# Fitting a two-helix minibinder to an NADPH-dependent FMN reductase

The surface this binder covers on the NADPH-dependent FMN reductase from Sporolactobacillus is a patchwork of short helical stretches and loops. Its middle is largely nonpolar, with a phenylalanine and a tyrosine as landmarks, and arginines sit around the rim.

Target sequence: MNKVVILSGSPAPGSRTEKVLQFMGDKLQEHGVSVKIISVREVSPETLFHADFQAREIHRIADFLAGADGCIVASPVYNVSLTGVLKALLDVLPRDIFSGMPVLPMMTGGTEKHFMALDYALKPVLAFMKGDILRGIYVMDKQISRTGNPPIKDEETLRRMDGQLAELLGRMKLKESTLCGDAEVKG

The binder has 63 residues, folded into two helices joined by a loop.

Starting binder: MSDAEREIRERIRALIRFLKQLVAALREMLRTEDLEPETRRDIEYEITASEAIIRAAERRLRQ

A model of the two together, with the target as the first chain:
Amino acid sequence: MNKVVILSGSPAPGSRTEKVLQFMGDKLQEHGVSVKIISVREVSPETLFHADFQAREIHRIADFLAGADGCIVASPVYNVSLTGVLKALLDVLPRDIFSGMPVLPMMTGGTEKHFMALDYALKPVLAFMKGDILRGIYVMDKQISRTGNPPIKDEETLRRMDGQLAELLGRMKLKESTLCGDAEVKG
Amino acid sequence: MSDAEREIRERIRALIRFLKQLVAALREMLRTEDLEPETRRDIEYEITASEAIIRAAERRLRQ
Repeated sequence: MNKVVILSGSPAPGSRTEKVLQFMGDKLQEHGVSVKIISVREVSPETLFHADFQAREIHRIADFLAGADGCIVASPVYNVSLTGVLKALLDVLPRDIFSGMPVLPMMTGGTEKHFMALDYALKPVLAFMKGDILRGIYVMDKQISRTGNPPIKDEETLRRMDGQLAELLGRMKLKESTLCGDAEVKG
Repeated sequence: MSDAEREIRERIRALIRFLKQLVAALREMLRTEDLEPETRRDIEYEITASEAIIRAAERRLRQ
């Protein structure tokens, strides 16, 4: 069974970002994908910098990521950037944690202009960490209902989201097919 | 100090600079903009979390 890890960079519980991520996870589960959502809120500041090689929380997160077939990494846009808590977490993870993995970036923000943070802030960090980075998804805050189900009703936004999820699944299946047919696997 | 530890410390210092700039920008936004209550609360969560990370990172550098 294919496994996707969703890394939520939102520090605020019940945020618009988290509602979108749950919705994306539900869509993936409808396609038979095992989904694990990990939030930056699960990592205490105390563990980020003390005994890095012995920090169980960081090792646990790294193990989930390393075992995934694909990853979604998401953040609200603050100051044309990803959240500080997500940046801090990514900085302590192994530099090649996303190697050989399709990674779907997603950001939420208050204006159409903020979609630039996807390309200029989030994607470069994920590419530096060796991810196979998809085009990504930007969703405007006004299109997200924190209490609604589904949280997004805009058809163009849903179409773009579905297209990116389908591409994520496709890249995961292509990788799986290659492993099945190859006798030589490089780590 | 090893080369690996020197690099880790350099990355921690860069992170602290990034977080301080972010927090300053967010505090200015809270002062100057008429924000919806939900947006204000979300920004306050980010500031609080970022400041806690700065303190932990600064403690790490003192070791």

Each design edits the running best and is compared with it, beginning with this sequence. All structures and changes in binding here come from a computer's assessment of predicted interfaces, and none is measured.

## 1. D42E

D42E has a strongly negative predicted effect. The binder's D42, in helix 2, rests against target A12 and forms a salt bridge with target R146. Glutamate keeps the charge but adds a carbon, and the binder no longer docks convincingly. Space here may be too tight for a longer side chain.

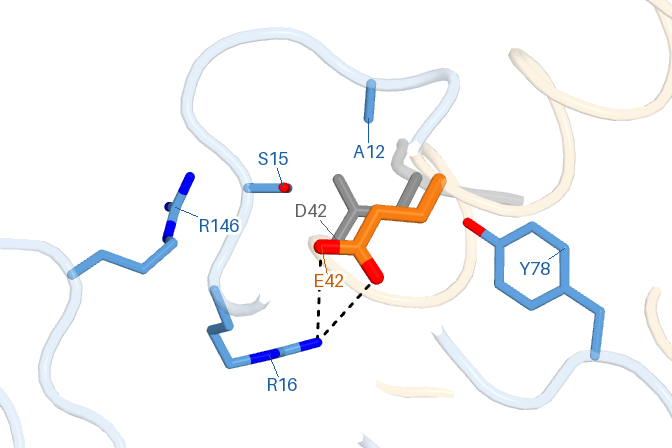
D42E near target A12, R16, Y78 and R146, with the old side chain in gray, the new one in orange and target residues in blue. Dashes in these pictures mark polar contacts in a single prediction; only those that persist from model to model count as bonds in the text.

## 2. T39W

With T39W, the modelled interface deteriorates sharply. Binder T39, early in helix 2, only grazes target R16, and the tryptophan variant has no reliable placement. Such a large ring probably cannot fit beside the arginine.

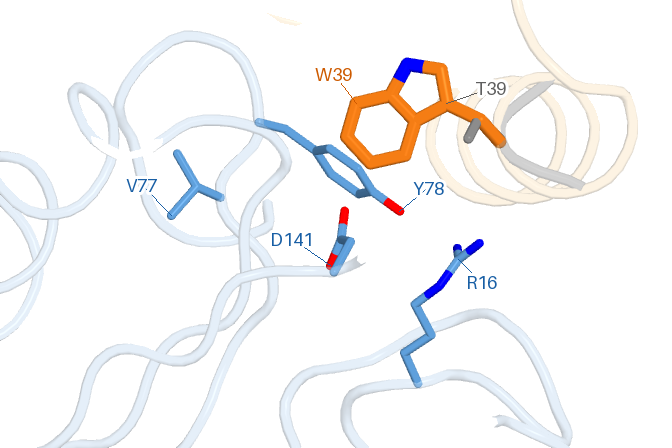
T39W laid onto the earlier design's pose, near target R16, Y78 and D141.

## 3. Q63A

The predicted effect of Q63A is negative. This is the binder's last residue, and neither glutamine nor alanine keeps up any contact with the target, so the contacts leave the result unexplained.

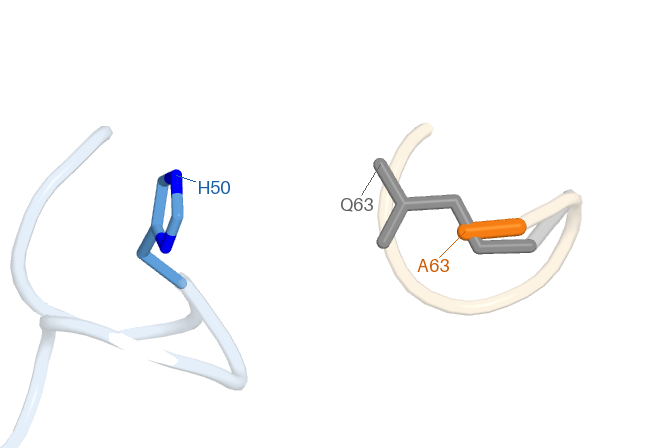
Q63A, shown with target H50.

## 4. A56D

A56D makes the modelled interface much worse. Binder A56, late in helix 2, lies against target P45 and F49. With aspartate, the complex becomes uncertain. A likely reason is that a larger, charged group gives up its water to enter a snug, nonpolar spot.

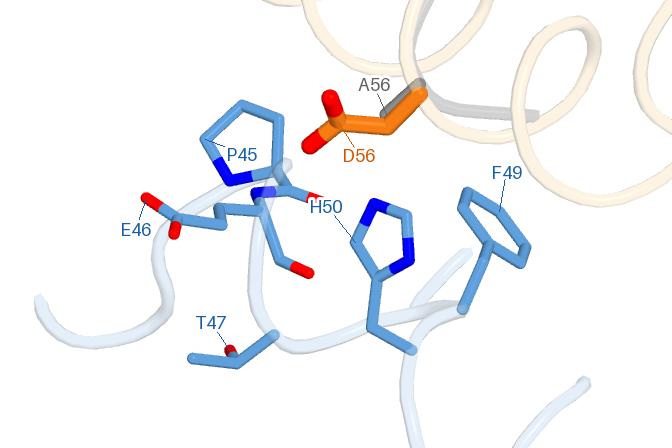
A56D laid onto the earlier design's pose, near target P45, E46 and F49.

## 5. R11I

For R11I, the predicted effect is large and negative. In helix 1, binder R11 hydrogen-bonds to the backbone of target D91 and leans on target R95, despite their like charges. Isoleucine yields no dependable binding pose. It removes the repulsion, but the arginine's reach and hydrogen bond seem to matter more.

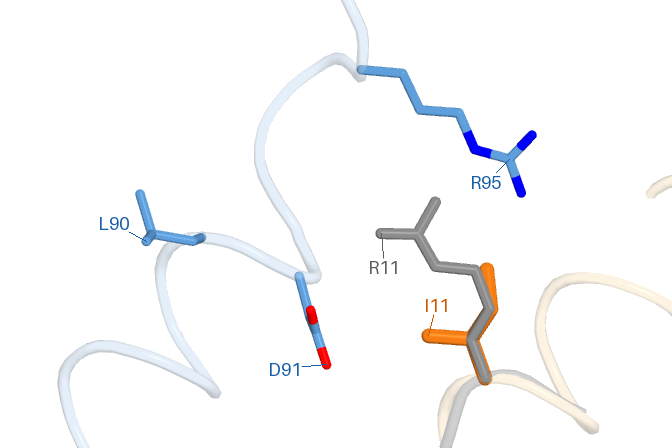
R11I laid onto the earlier design's pose, near target D91 and R95.

## 6. F18R

The modelled interface deteriorates badly with F18R. Binder F18, in helix 1, lies against target K87, whose long carbon stem suits an aromatic ring. The arginine variant finds no settled position. Losing that nonpolar face is a plausible cause, perhaps compounded by a positive charge beside the lysine.

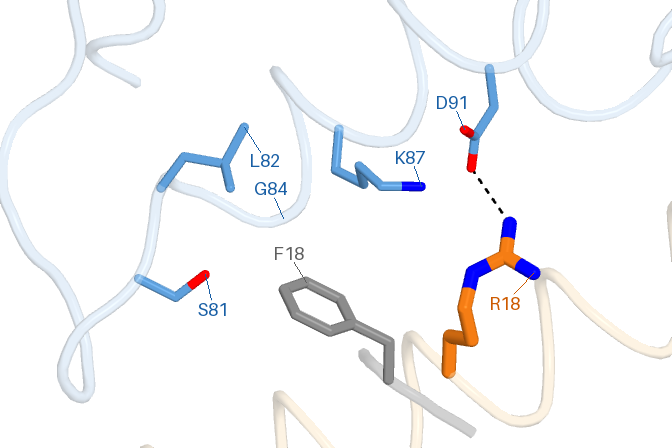
F18R beside target G84, K87 and D91.

## 7. D42G

D42G has a positive predicted effect and becomes the running best. The binder gives up the aspartate's contact with target A12 and its salt bridge to R146. In exchange, the backbone at G42 hydrogen-bonds to target Y78, and binder E38 gains a hydrogen bond to the backbone of target R16.

Glycine usually costs a helix some stability, but here it may let helix 2 settle closer. That reading also fits the result with the longer glutamate.

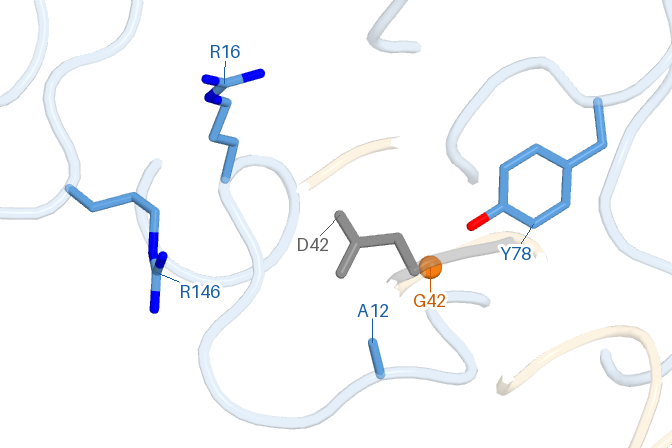
D42G among target A12, R16, Y78 and R146.

## 8. E36A

With E36A, the modelled interface deteriorates. E36 sits in the binder's loop and forms a salt bridge with target R16, whereas alanine makes no lasting contact. The missing charge pair is the simplest explanation.

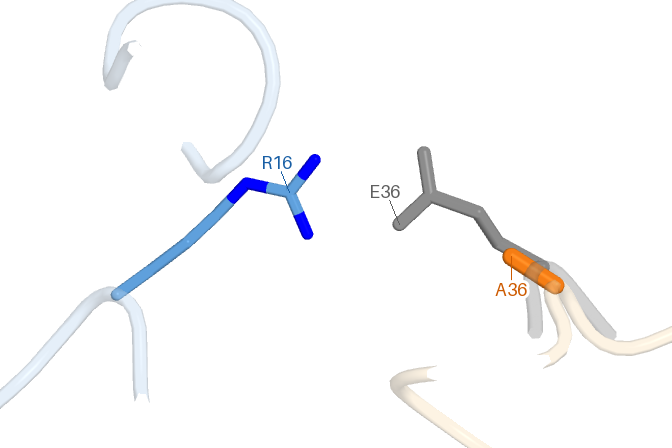
E36A opposite target R16.

## 9. L15K

L15K brings a strongly negative predicted effect. Binder L15, in helix 1, nestles among target F49, K87 and A88. With lysine, the model cannot place the binder with confidence. The edit would bury a positive charge next to another lysine, in a spot that appears to need a hydrocarbon.

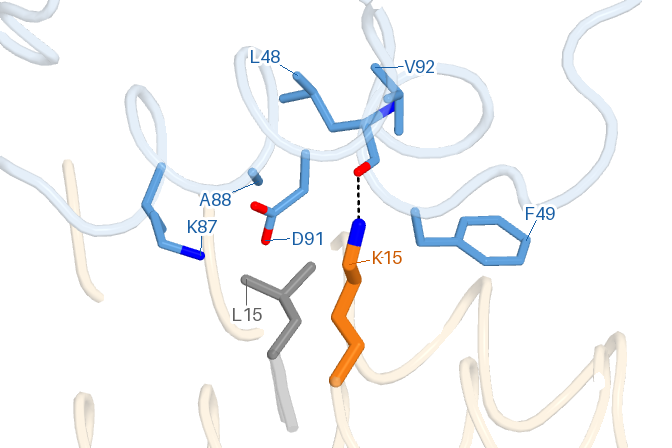
L15K among target F49, K87, A88 and D91.

## 10. E46D + R59L

Together, E46D + R59L make the modelled interface far worse. Binder E46 reaches from helix 2 to target P11, Y78 and T83 and hydrogen-bonds to the backbone of G84. Further along, binder R59 forms a salt bridge with the target's own E46.

No trustworthy pose remains. Aspartate may fall short of the backbone, and leucine cannot form a salt bridge, but either edit or both could be responsible.

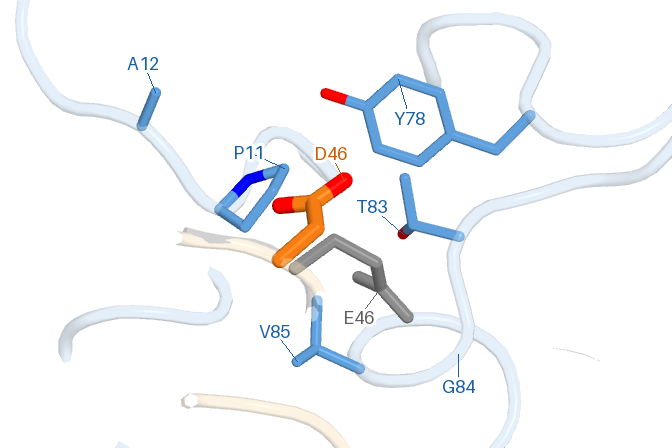
E46D laid onto the earlier design's pose, near target P11, Y78, T83 and G84.

## 11. F18Q

The predicted effect of F18Q is strongly negative. Where the binder's phenylalanine lay against target K87, glutamine hardly reaches it. Since neutral glutamine and charged arginine both fare poorly, the common cause is probably the loss of the broad, nonpolar ring.

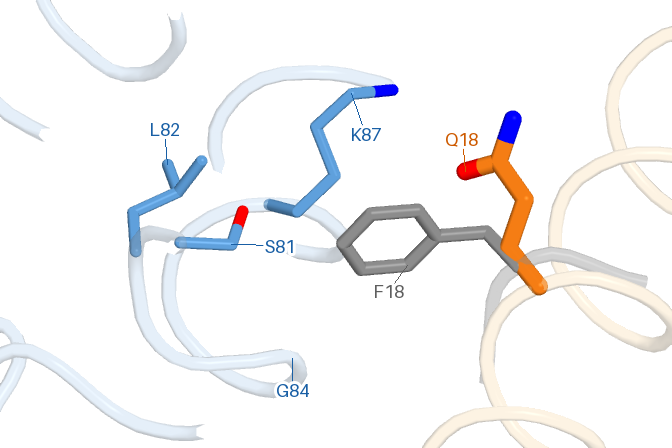
F18Q beside target G84 and K87.

## 12. I43L + A56L

With I43L + A56L, the modelled interface deteriorates greatly. At binder position 43, in helix 2, leucine touches target Y78 just as isoleucine did. At 56, leucine keeps the alanine's contact with target F49 and adds target E46. Meanwhile, binder Y45 loses target A12 and binder R60 loses F49.

Extra bulk at 56 could be nudging the helix out of place, which would agree with A56D, though I43L may also contribute.

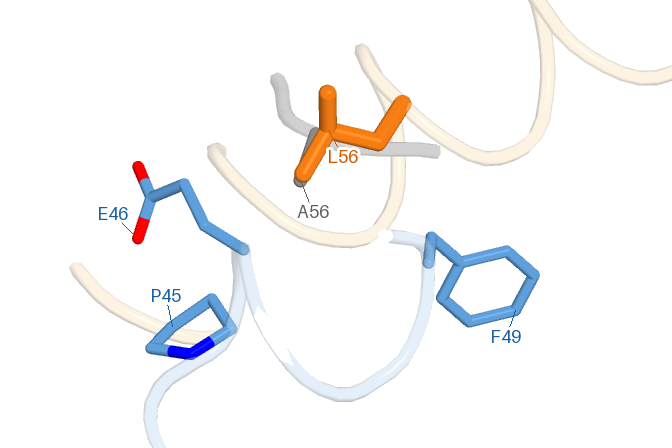
A56L against target P45, E46 and F49.

## 13. E36D

E36D improves the modelled interface and is carried forward alongside D42G. The shorter acid in the binder's loop retains the salt bridge to target R16. Binder T39 now hydrogen-bonds to that arginine too, and binder E38 gains contact with target S15. Aspartate may draw the start of helix 2 into a better fit while keeping the charge that alanine lacked.

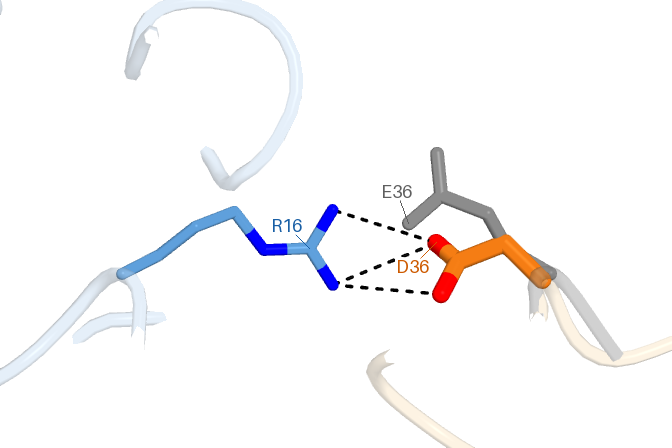
E36D opposite target R16.

## 14. I43M + Y45I

The predicted effect of I43M + Y45I is positive, and both edits join the running best. Binder M43 still rests on target Y78 and adds a backbone hydrogen bond to it. Binder I45 keeps the tyrosine's contacts with target P11 and A12 but lets go of P13. Elsewhere, binder E46 gains packing against target G84, while binder R41 loses its hydrogen bond to the backbone of P13.

A flexible methionine and a more compact residue at 45 may seat helix 2 better, but neither edit is tested alone.

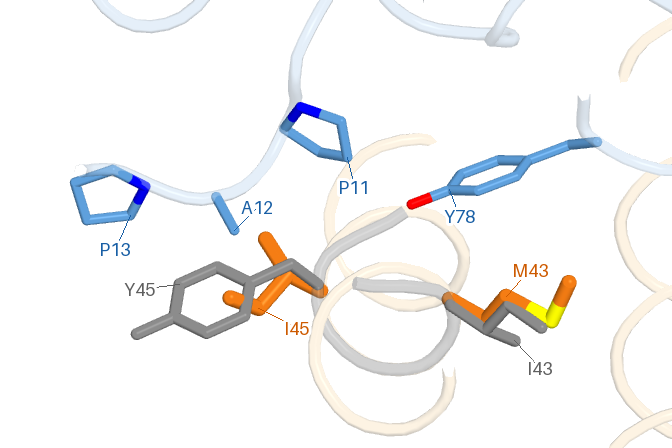
Y45I and I43M with target P11, A12, P13 and Y78.

## 15. A25T + G42V

A25T + G42V causes a large deterioration in the modelled interface. In helix 1, binder T25 touches target N79 as alanine did. V42 presses against target P11, A12 and Y78, but the glycine's backbone hydrogen bond is gone. Binder E38 loses its contact with target S15 and its salt bridge to R16, and binder D36 moves away from the like-charged target D141.

Valine may wedge the helix away, consistent with the other side chains tried at 42, although a role for A25T cannot be excluded.

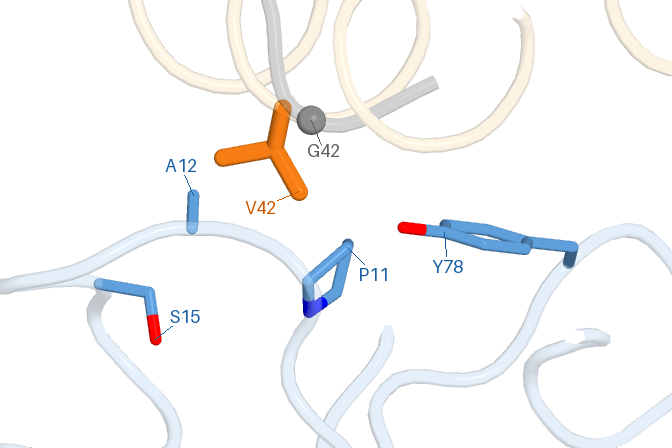
G42V among target P11, A12, S15 and Y78.

## 16. I53W

I53W has a large negative predicted effect. Binder I53, in helix 2, fills a hydrophobic hollow lined by target P45, L48, F49, V85 and A88. Tryptophan reaches target V43 but loses F49 and V85. Binder L15 also loses F49, while binder A56 picks it up. The ring seems too big for the hollow, disturbing the packing of both helices.

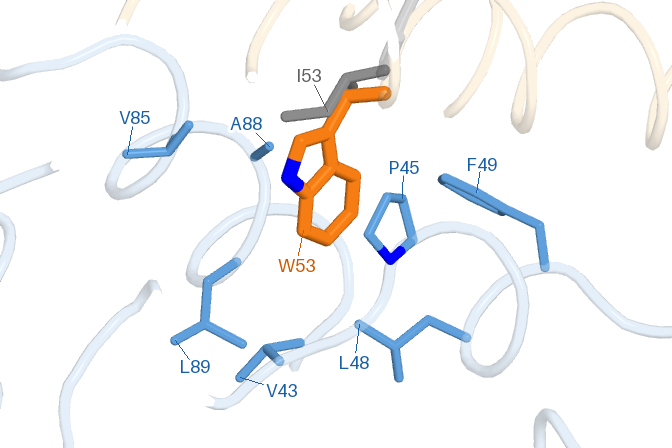
I53W among target V43, P45, L48, F49, V85 and A88.

## 17. D36N

The modelled interface deteriorates steeply with D36N. Binder D36 pairs with target R16, although it also lies near the negative target D141. Asparagine has nearly the same shape without the charge. It only brushes R16, and binder T39 loses its hydrogen bond to the arginine as well. Taken with E36A, this suggests that attraction to R16 outweighs any repulsion from D141.

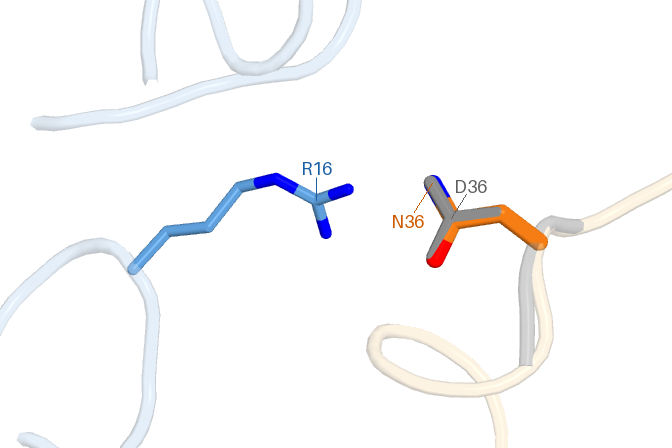
D36N opposite target R16.

## 18. E7W

For E7W, the predicted effect is negative. Binder E7, early in helix 1, forms a salt bridge with target R95. Tryptophan can stack on arginine, but here it makes only fleeting contact, and binder R11 stops packing against R95. The acid may help those like-charged arginines lie together.

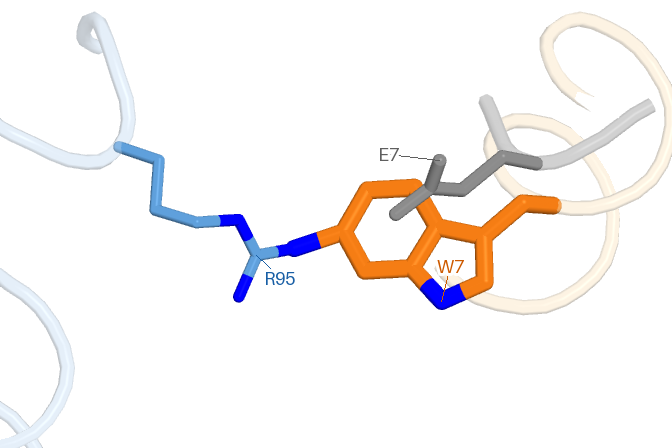
E7W opposite target R95.

## The best design

The overall best is design 14, which carries E36D + D42G + I43M + Y45I. Its modelled interface is much better than the starting one and is predicted with confidence.

Final binder: MSDAEREIRERIRALIRFLKQLVAALREMLRTEDLDPETRRGMEIEITASEAIIRAAERRLRQ

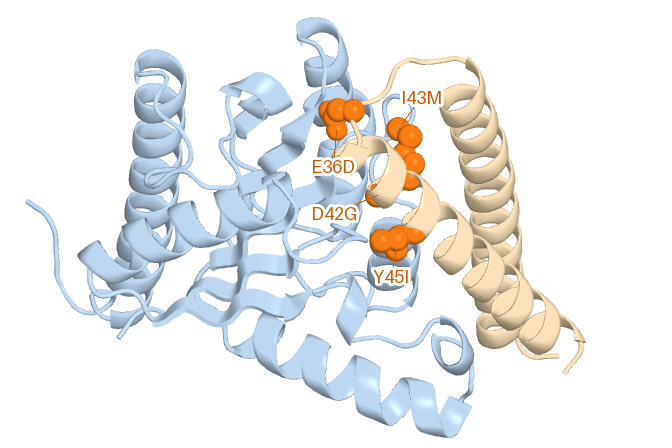
The whole final complex, with the target in pale blue, the binder in pale orange and the side chains that differ from the start as orange spheres.

## What this target wants

In the hydrophobic patch around target F49, K87 and A88, the predictions favor well-fitted nonpolar side chains: leucine at binder position 15, phenylalanine at 18, isoleucine at 53 and a small alanine at 56. Avoid charged or polar replacements there, and avoid overfilling the hollow at 53.

Beside target P11, A12 and Y78, they favor a close approach by helix 2. That means glycine at binder position 42, even at the price of a salt bridge, with methionine at 43 and isoleucine at 45 supported as a pair. Binder L22 and L26 also cover Y78, though neither is varied. Binder E46 reaches the backbone of target G84 and V85 and looks worth keeping, but it is only changed together with R59.

At the rim, the predictions favor acids facing the target's arginines: binder E7 for R95, and an acid at 36, preferably aspartate, for R16. Binder E38 bridges to both R16 and R146 in the final model, T39 hydrogen-bonds to R16, and R11 reaches the backbone of target D91. Avoid neutralizing positions 7 or 36, shortening R11 to a hydrophobe, or putting a bulky ring at 39.